Engineer: We're working on a nanobody against a PadR N-terminal domain-containing transcription regulator from Enterococcaceae. Target sequence: MKSNQLPLTETVFYLLIAFSEPIYGYLAIKKIEELSQREVRIAAGTMYGAIENFLKLDMLQQLSSNNERRKIYQTTKYGKQILEAEVLRMQHCINIFDSNNRGEKNEETI
And the starting nanobody: EVQLVESGGGVVQPGGSLRLSCVASRILDDDIQMAWYRQTPGNQRDWLATIIEGGKTYYADSVKGRFTVSRDNAKNTVYLQMNSLRPEDTALYYCRDSGTTYWGQGTLVTVSS

This is the structural model for those sequences.
């Protein structure tokens, strides 16, 4: 696990999730809008810039041939490992928040 | 509301075959990317197969060579032909439009000796 990749930005997080299956880029944008309840809207230029970086980092692979008009991408095994590490990092943050909220308002007994 | 409905699940012996159907309540067009997933208890849904415009298909390694996804736009139906079934293929199977996040009820496949 490389700590230099974490934490993921919101955009990177949602893109890796969207590409967990083979998917066209424009459909990934639509999927992210639904997943985030319209809170995350990624411009096409931003997405394709991120895709290029993912390809360099071996976090994403292109499944379509270069002569096809629409490109299909999928998160690699390494990309999934990074995504899973970020999920664990966020769960730890939630656990810490919950521990601090167990105080006097929600009494503590065993 | 308009949904995709999976059917065709059942009980089959190892080595057997089964064909799942996914019927849409609205017209599928060529831009729609459709996929099949499966889920076992206590696990996340696993992607299995995708079919895109022009009929091109992609498969997860675990099912490649055994499963075939296809579609018939005139019938608003996507199919998953499952051959050489194994006990580990036992799961609840779902189809989905890849541009959405909604899940239907799924269709149960049980492979047991």
Residue numbers simply count along each chain. Where does the nanobody sit?

Analyst: On a patch built from the target's loop S20 to Y24, the helix residues Y26, L27, K30, K31, E34 and L35, and the nearby L63, E68, I72 and Q74. Greasy side chains lie among charged ones there. Both the structures and the effects of every change are calculated from modelled interfaces; no experiment has tested them, so real binding is unknown.

Engineer: The first trial is D31E, in CDR1. D31's backbone hydrogen-bonds to target Y26, and its side chain forms a salt bridge with target R70. What does one extra carbon do?

Analyst: Very little: predicted binding is about level, and the running best stays as it was. E31 keeps the salt bridge and also packs against R70, while the backbone bond to Y26 disappears. The retained negative charge probably offsets that loss.

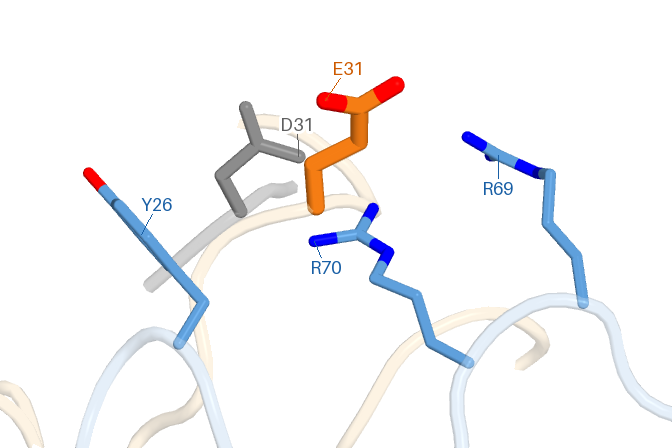
Close-up of D31E, with the old side chain gray, the new one orange, and target residues Y26, R69 and R70 blue. In every panel, a dashed line is a polar contact in that particular model; the text follows the consensus of the predictions, so the two can differ.

Engineer: Next is T50N in CDR2. T50 only grazes target E21 and P22. Does a polar amide find more to do?

Analyst: It does, yet the score hardly moves, so the change isn't kept. N50 hydrogen-bonds to the backbone of target P22. Meanwhile D31 loses its salt bridge with R70, Q33 its bond to the Y24 backbone, and S98 its packing on I23. The new bond is probably cancelled by those losses.

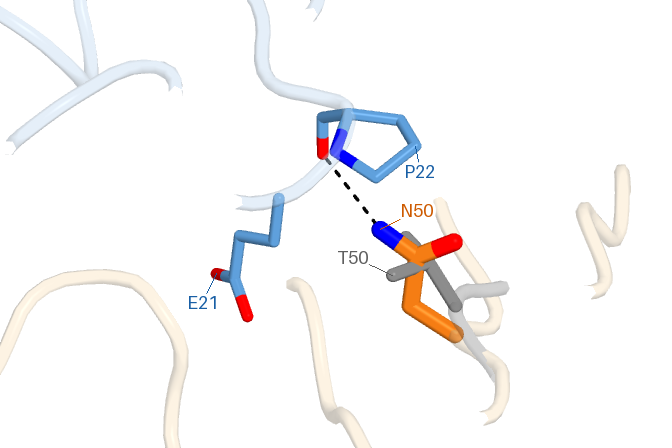
Close-up of T50N with target residues E21 and P22.

Engineer: This trial pairs I52L in CDR2 with S98D in CDR3. I52 packs against target Y24 and I72; S98 hydrogen-bonds to target E21 and touches I23.

Analyst: The pair is strongly disfavored by the calculation, and the running best stands. The model gives no reliable placement for either new residue, so contacts can't explain the drop. One plausible factor is D98, which would bring a negative charge near negatively charged E21, but the trial can't separate the two changes.

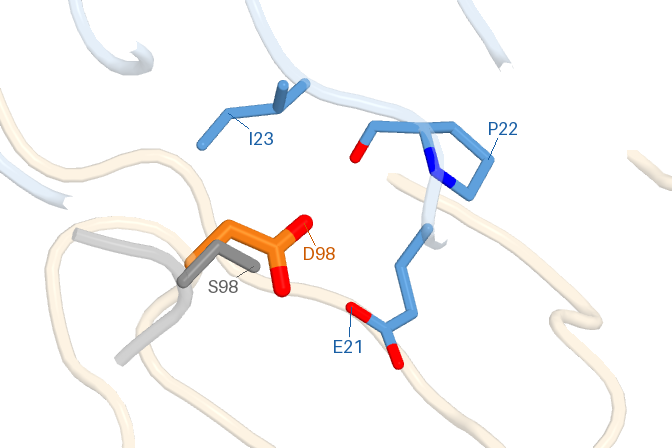
Close-up of S98D with target residues E21, P22 and I23.

Engineer: Now T50V together with R96H. T50 still just grazes E21 and P22. R96, in CDR3, has a salt bridge with target E21 but also sits near target K31, which carries the same charge.

Analyst: By the score, this is neither superior nor inferior, and neither change is carried forward. V50 packs against P22, as a nonpolar side chain can. H96 has no steady contact, T101 gains packing on E34, and S98 loses I23. Losing the salt bridge may cost little because R96's awkward closeness to K31 goes too.

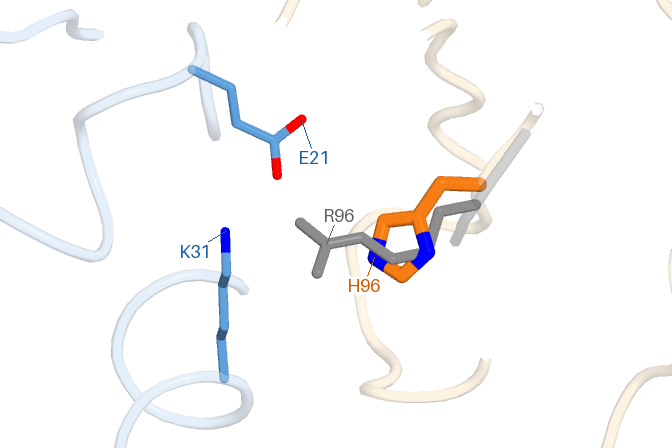
Close-up of R96H with target residues E21 and K31.

Engineer: E53D comes with G99S here. E53, in CDR2, forms a salt bridge with target R70. G99, in CDR3, brushes L27, K30, K31 and E34.

Analyst: Predicted binding is again essentially unchanged, so the start remains the running best. D53 hydrogen-bonds to target Y24 and forms its salt bridge with R69 instead of R70. S99 merely brushes K30. T101 gains contact with E34 as S98 loses I23. The shorter acid keeps its charge and seems to swap one set of partners for another.

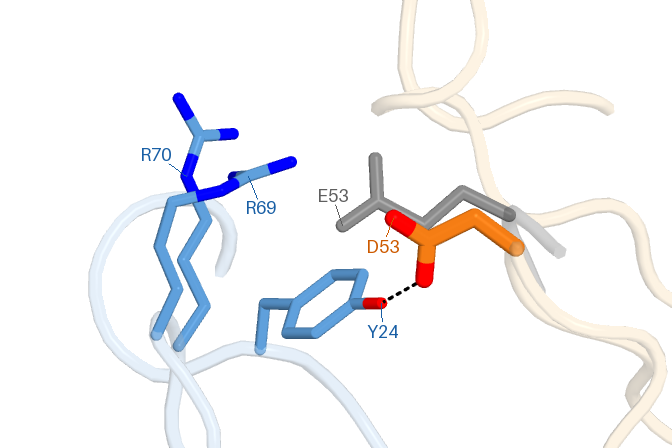
Close-up of E53D with target residues Y24, R69 and R70.

Engineer: Two CDR3 changes next: R96Y and G99P. R96 again offers the E21 salt bridge and the crowding of like charge at K31, and G99 has only its light contacts.

Analyst: Predicted binding is stronger, and both changes are carried forward. Y96 packs against E21 and K31, P99 lightly touches K30 and E34, and T101 now packs against K31 and E34. Some polar contacts go: D31 to R70, Q33 to the Y24 backbone, and Y37 to E21. An uncharged aromatic ring probably suits K31 better than arginine does, though P99 may deserve some or all of the credit.

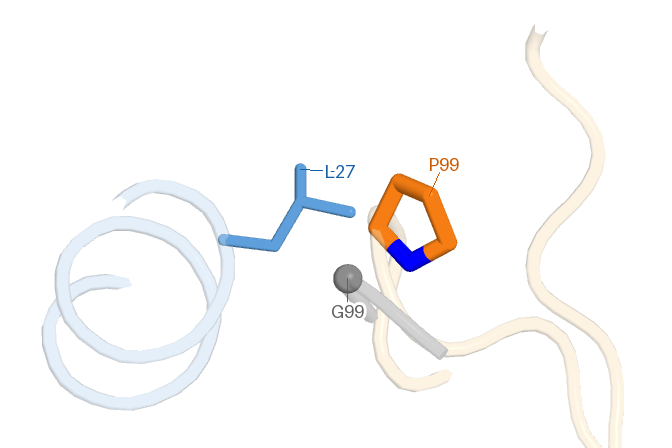
Close-up of G99P with target residue L27.

Engineer: From that design, Y96W and S98E are tried together. Y96 packs on E21 and K31, and S98 hydrogen-bonds to E21.

Analyst: This pair is far inferior by the score, and the running best keeps Y96 and S98. Neither new residue has a dependable modelled position. E98 would place like charge near E21, a likely problem, but the larger W96 could matter as well.

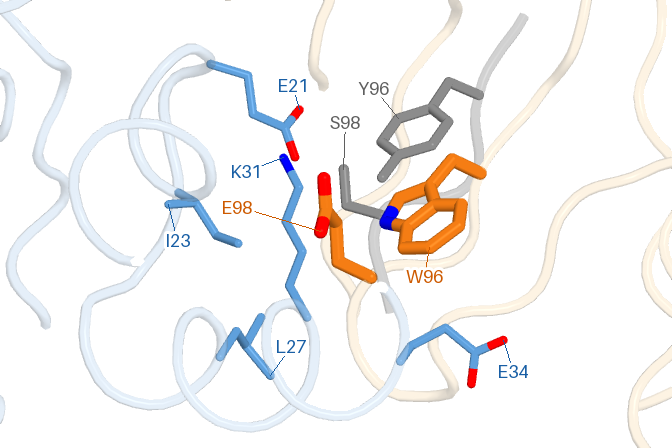
Close-up of S98E and Y96W with target residues E21, I23, L27, K31 and E34.

Engineer: Y96N and T101I are next. Y96 has the same two partners, while T101 packs against target K31, E34 and L35.

Analyst: The calculation disfavors them, though less severely than the previous pair, and they're dropped. N96 has no steady contact and I101 only skims E34 and L35. Y37 regains a hydrogen bond to E21, but S98 loses its own. Asparagine lacks tyrosine's broad ring, which may explain part of the loss.

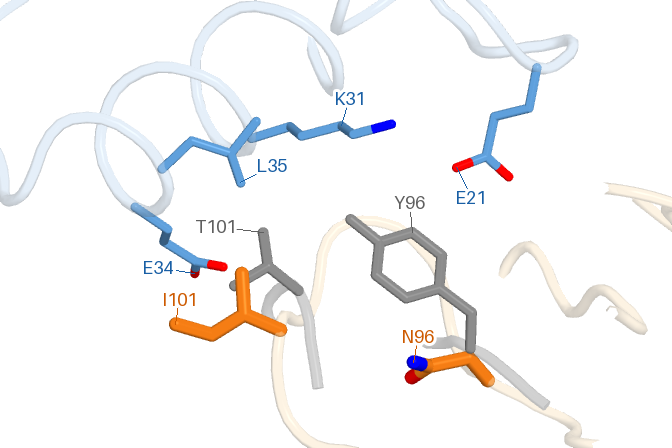
Close-up of T101I and Y96N with target residues E21, K31, E34 and L35.

Engineer: S98M is a single change. S98's main contact is the hydrogen bond to E21. Could a long, greasy side chain use I23 nearby?

Analyst: It does reach I23, and E21 too, but predicted binding is much weaker and S98 stays. D31, Q33 and Y37 all gain contacts. Against that, Y96 and T101 lose K31, and T101 also loses L35. Methionine's bulk probably disturbs the rest of CDR3, and here no second change confuses the reading.

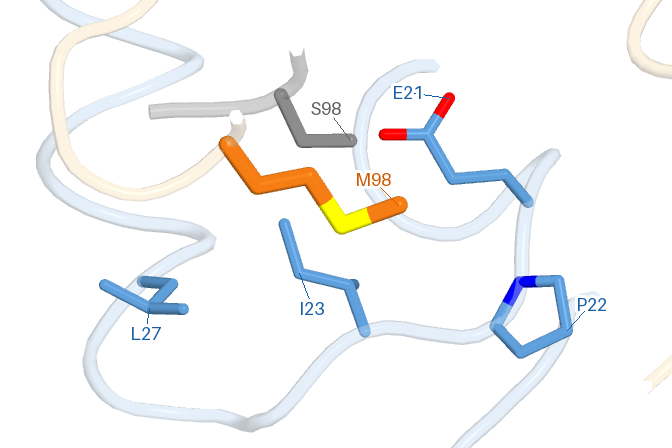
Close-up of S98M with target residues E21, P22, I23 and L27.

Engineer: In CDR2, I52T is combined with Y58N. I52 packs against Y24 and I72, and Y58 against P22, L63 and I72.

Analyst: A large drop in predicted binding follows, and both original residues remain. There's no trustworthy pose to inspect. Both replacements are smaller and more polar, so lost greasy packing is the likely reason, but the shares can't be divided.

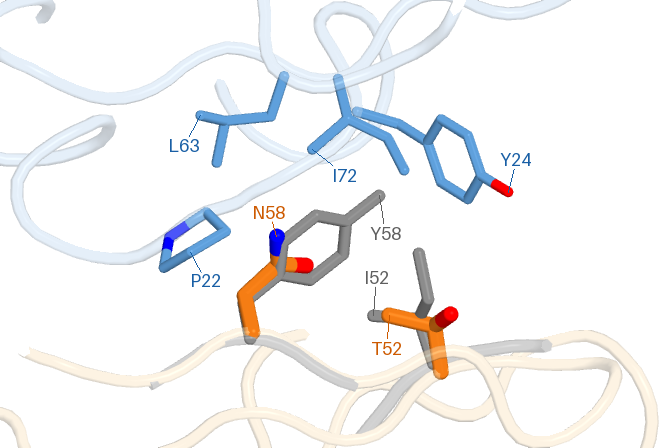
Close-up of Y58N and I52T, laid onto the earlier design's pose, with target residues P22, Y24, L63 and I72.

Engineer: Q33V in CDR1 is tried with Y58L. Q33 hydrogen-bonds to E21 and to the backbone of P22, and packs on I23 and L27. Y58 has the same three partners as before.

Analyst: This too is heavily disfavored by the calculation, and the running best is unchanged. V33 keeps only L27. L58 holds P22 and I72 but loses L63, and I52 loses I72. Valine's side chain can't hydrogen-bond, which probably hurts at 33, though Y58L may contribute.

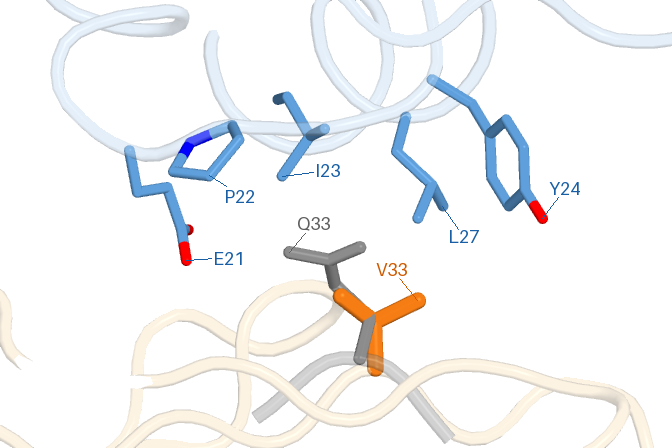
Close-up of Q33V with target residues E21, P22, I23, Y24 and L27.

Engineer: Now I32T, in CDR1, with P99G. I32 has no steady contact with the target, and P99 lightly touches K30 and E34.

Analyst: Predicted binding is weaker, so I32 and P99 are retained. T32 still has no steady contact, while G99's backbone hydrogen-bonds to K30 and D31 regains its salt bridge with R70. The contacts, if anything, look richer, so they don't explain the result.

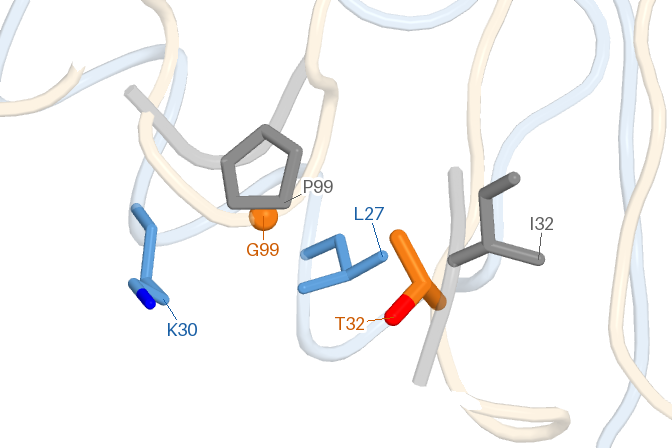
Close-up of P99G and I32T with target residues L27 and K30.

Engineer: Position 33 returns alone, as Q33N. The glutamine bonds to E21 and the P22 backbone and packs on I23 and L27. What if the same amide sits on a shorter side chain?

Analyst: By the score, it's superior, and N33 joins the running best. N33 hydrogen-bonds to the backbone of both P22 and Y24 and still packs on I23 and L27. Its bond to E21 goes, but Y37 now makes one, and A35 and S98 pack against E21. The smaller amide probably fits better while keeping the polarity needed here.

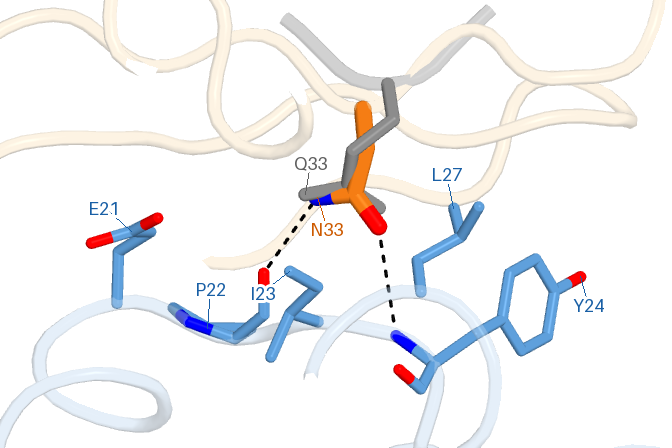
Close-up of Q33N with target residues E21, P22, I23, Y24 and L27.

Engineer: The next trial reverses two earlier gains, N33Q and Y96R. N33 has those backbone bonds and its packing on I23 and L27; Y96 packs on E21 and K31.

Analyst: Predicted binding is far weaker, so N33 and Y96 both stay. Q33 keeps the two backbone bonds and adds packing on Y24, and R96 recovers the E21 salt bridge. S98 gains I23, but D31 loses Y26, A35 loses E21, and W47 loses Q74. R96 also returns like charge to K31, a likely penalty, though the pair leaves its share open.

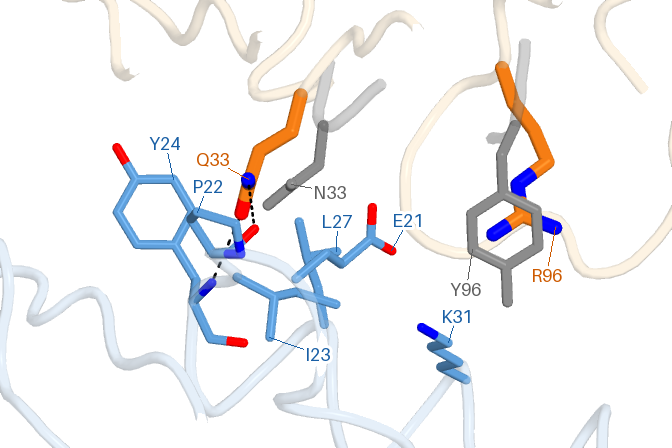
Close-up of N33Q and Y96R with target residues E21, P22, I23, Y24, L27 and K31.

Engineer: Position 33 gets a much larger residue, N33W, on its own. N33 holds the P22 and Y24 backbones and packs on I23 and L27.

Analyst: The calculation strongly disfavors it, and N33 is kept. W33 touches more of the target, packing on I23, Y24, L27 and I72, and retains the P22 backbone bond. It loses the one to Y24, while D31 loses Y26, and A35 and Y37 lose E21. The bulky ring probably pushes its neighbours out of place.

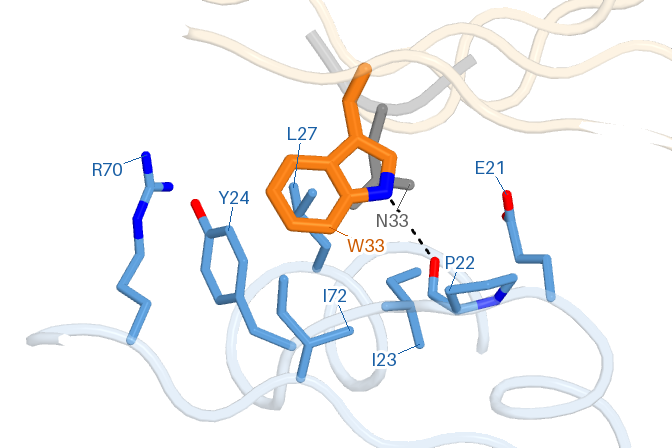
Close-up of N33W with target residues E21, P22, I23, Y24, L27, R70 and I72.

Engineer: CDR2 again, with T50F and E53D. T50 now packs against P22, and E53 has its salt bridge with R70.

Analyst: The pair is far inferior by the score and isn't adopted. Neither residue has a reliable pose, so the contacts offer no explanation. Phenylalanine is much larger than threonine and may not fit, but E53D can't be cleared on this evidence.

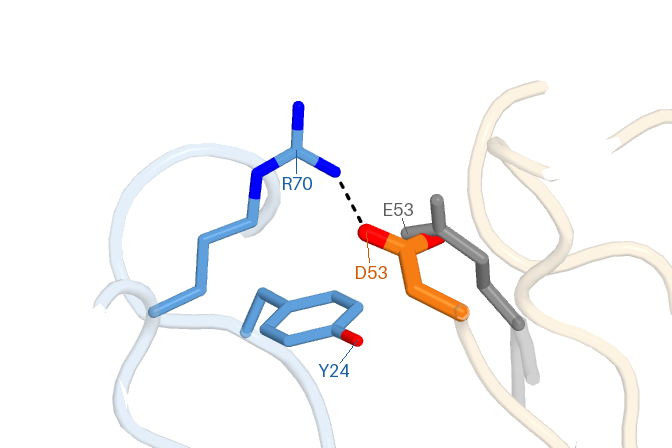
Close-up of E53D with target residues Y24 and R70.

Engineer: P99G is now tested by itself. P99 packs against L27 and K30 in the current design.

Analyst: Predicted binding falls sharply, so P99 remains. G99 only skims L27 and K30, and both A35 and S98 lose their packing on E21. Glycine has no side chain to fill the space, a likely reason for the loss.

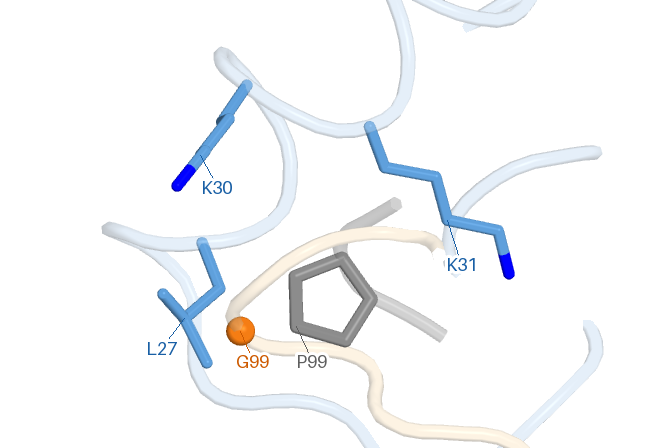
Close-up of P99G with target residues L27, K30 and K31.

Engineer: E53D appears once more, now with T100S in CDR3. E53 bridges to R70, and T100 lightly touches K30 and E34.

Analyst: This pair is favored by the calculation, and both changes are carried forward. D53 gives up R70 and hydrogen-bonds to Y24, S100 just touches E34, and S98 packs on I23 again. D31 loses its bond to Y26. The shorter acid may suit Y24 better, but T100S could be responsible for some or all of the gain.

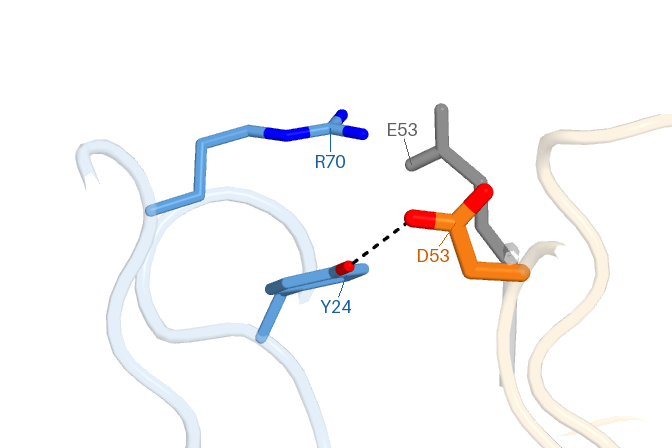
Close-up of E53D with target residues Y24 and R70.

Engineer: So where does the running best end up?

Analyst: That last design is the overall best, with much stronger predicted binding than the start. It carries Q33N, E53D, R96Y, G99P and T100S. Final sequence: EVQLVESGGGVVQPGGSLRLSCVASRILDDDINMAWYRQTPGNQRDWLATIIDGGKTYYADSVKGRFTVSRDNAKNTVYLQMNSLRPEDTALYYCYDSPSTYWGQGTLVTVSS

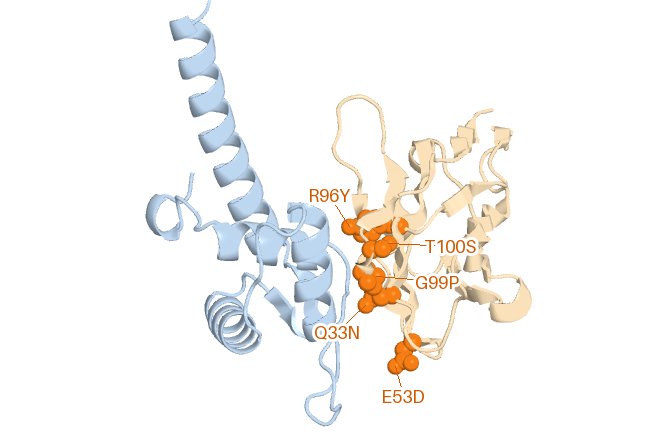
The whole final complex, with the target pale blue, the binder pale orange, and the side chains that differ from the start shown as orange spheres.

Engineer: What does this target want from a binder?

Analyst: At position 33, the predictions favor a compact amide that reaches the P22 and Y24 backbones while packing on I23 and L27. Asparagine beats glutamine in a direct comparison, and tryptophan alone is much worse. Valine also loses, but alongside another change.

At 98, they favor a small polar residue beside E21. Methionine alone fares badly. Aspartate and glutamate appear only in losing pairs, so like charge near E21 is a reasonable worry rather than an isolated cause.

At 99, keep proline next to L27 and K30: in the improved design, glycine alone costs a lot. At 96, tyrosine packing on E21 and K31 looks best, though every test there came with a second change. Arginine, asparagine and tryptophan all sit in pairs that lose to it.

Engineer: And CDR2?

Analyst: I52 and Y58 supply greasy contact with Y24, I72, P22 and L63. Every pair that alters them scores far worse, so keeping both is prudent, even if neither is tested alone. Position 50 tolerates asparagine, and valine within a pair, but phenylalanine appears in a poor one. At 53, an acid is present throughout. Aspartate is neutral, harmful or helpful depending on its companions, so its own value is unsettled.

Engineer: The general lesson?

Analyst: For this patch, the predictions favor compact polar groups near E21 and the loop backbone, greasy or aromatic packing where the target offers it, and caution with bulk or like charge. More contact isn't enough: W33 touches more of the target and still scores far worse.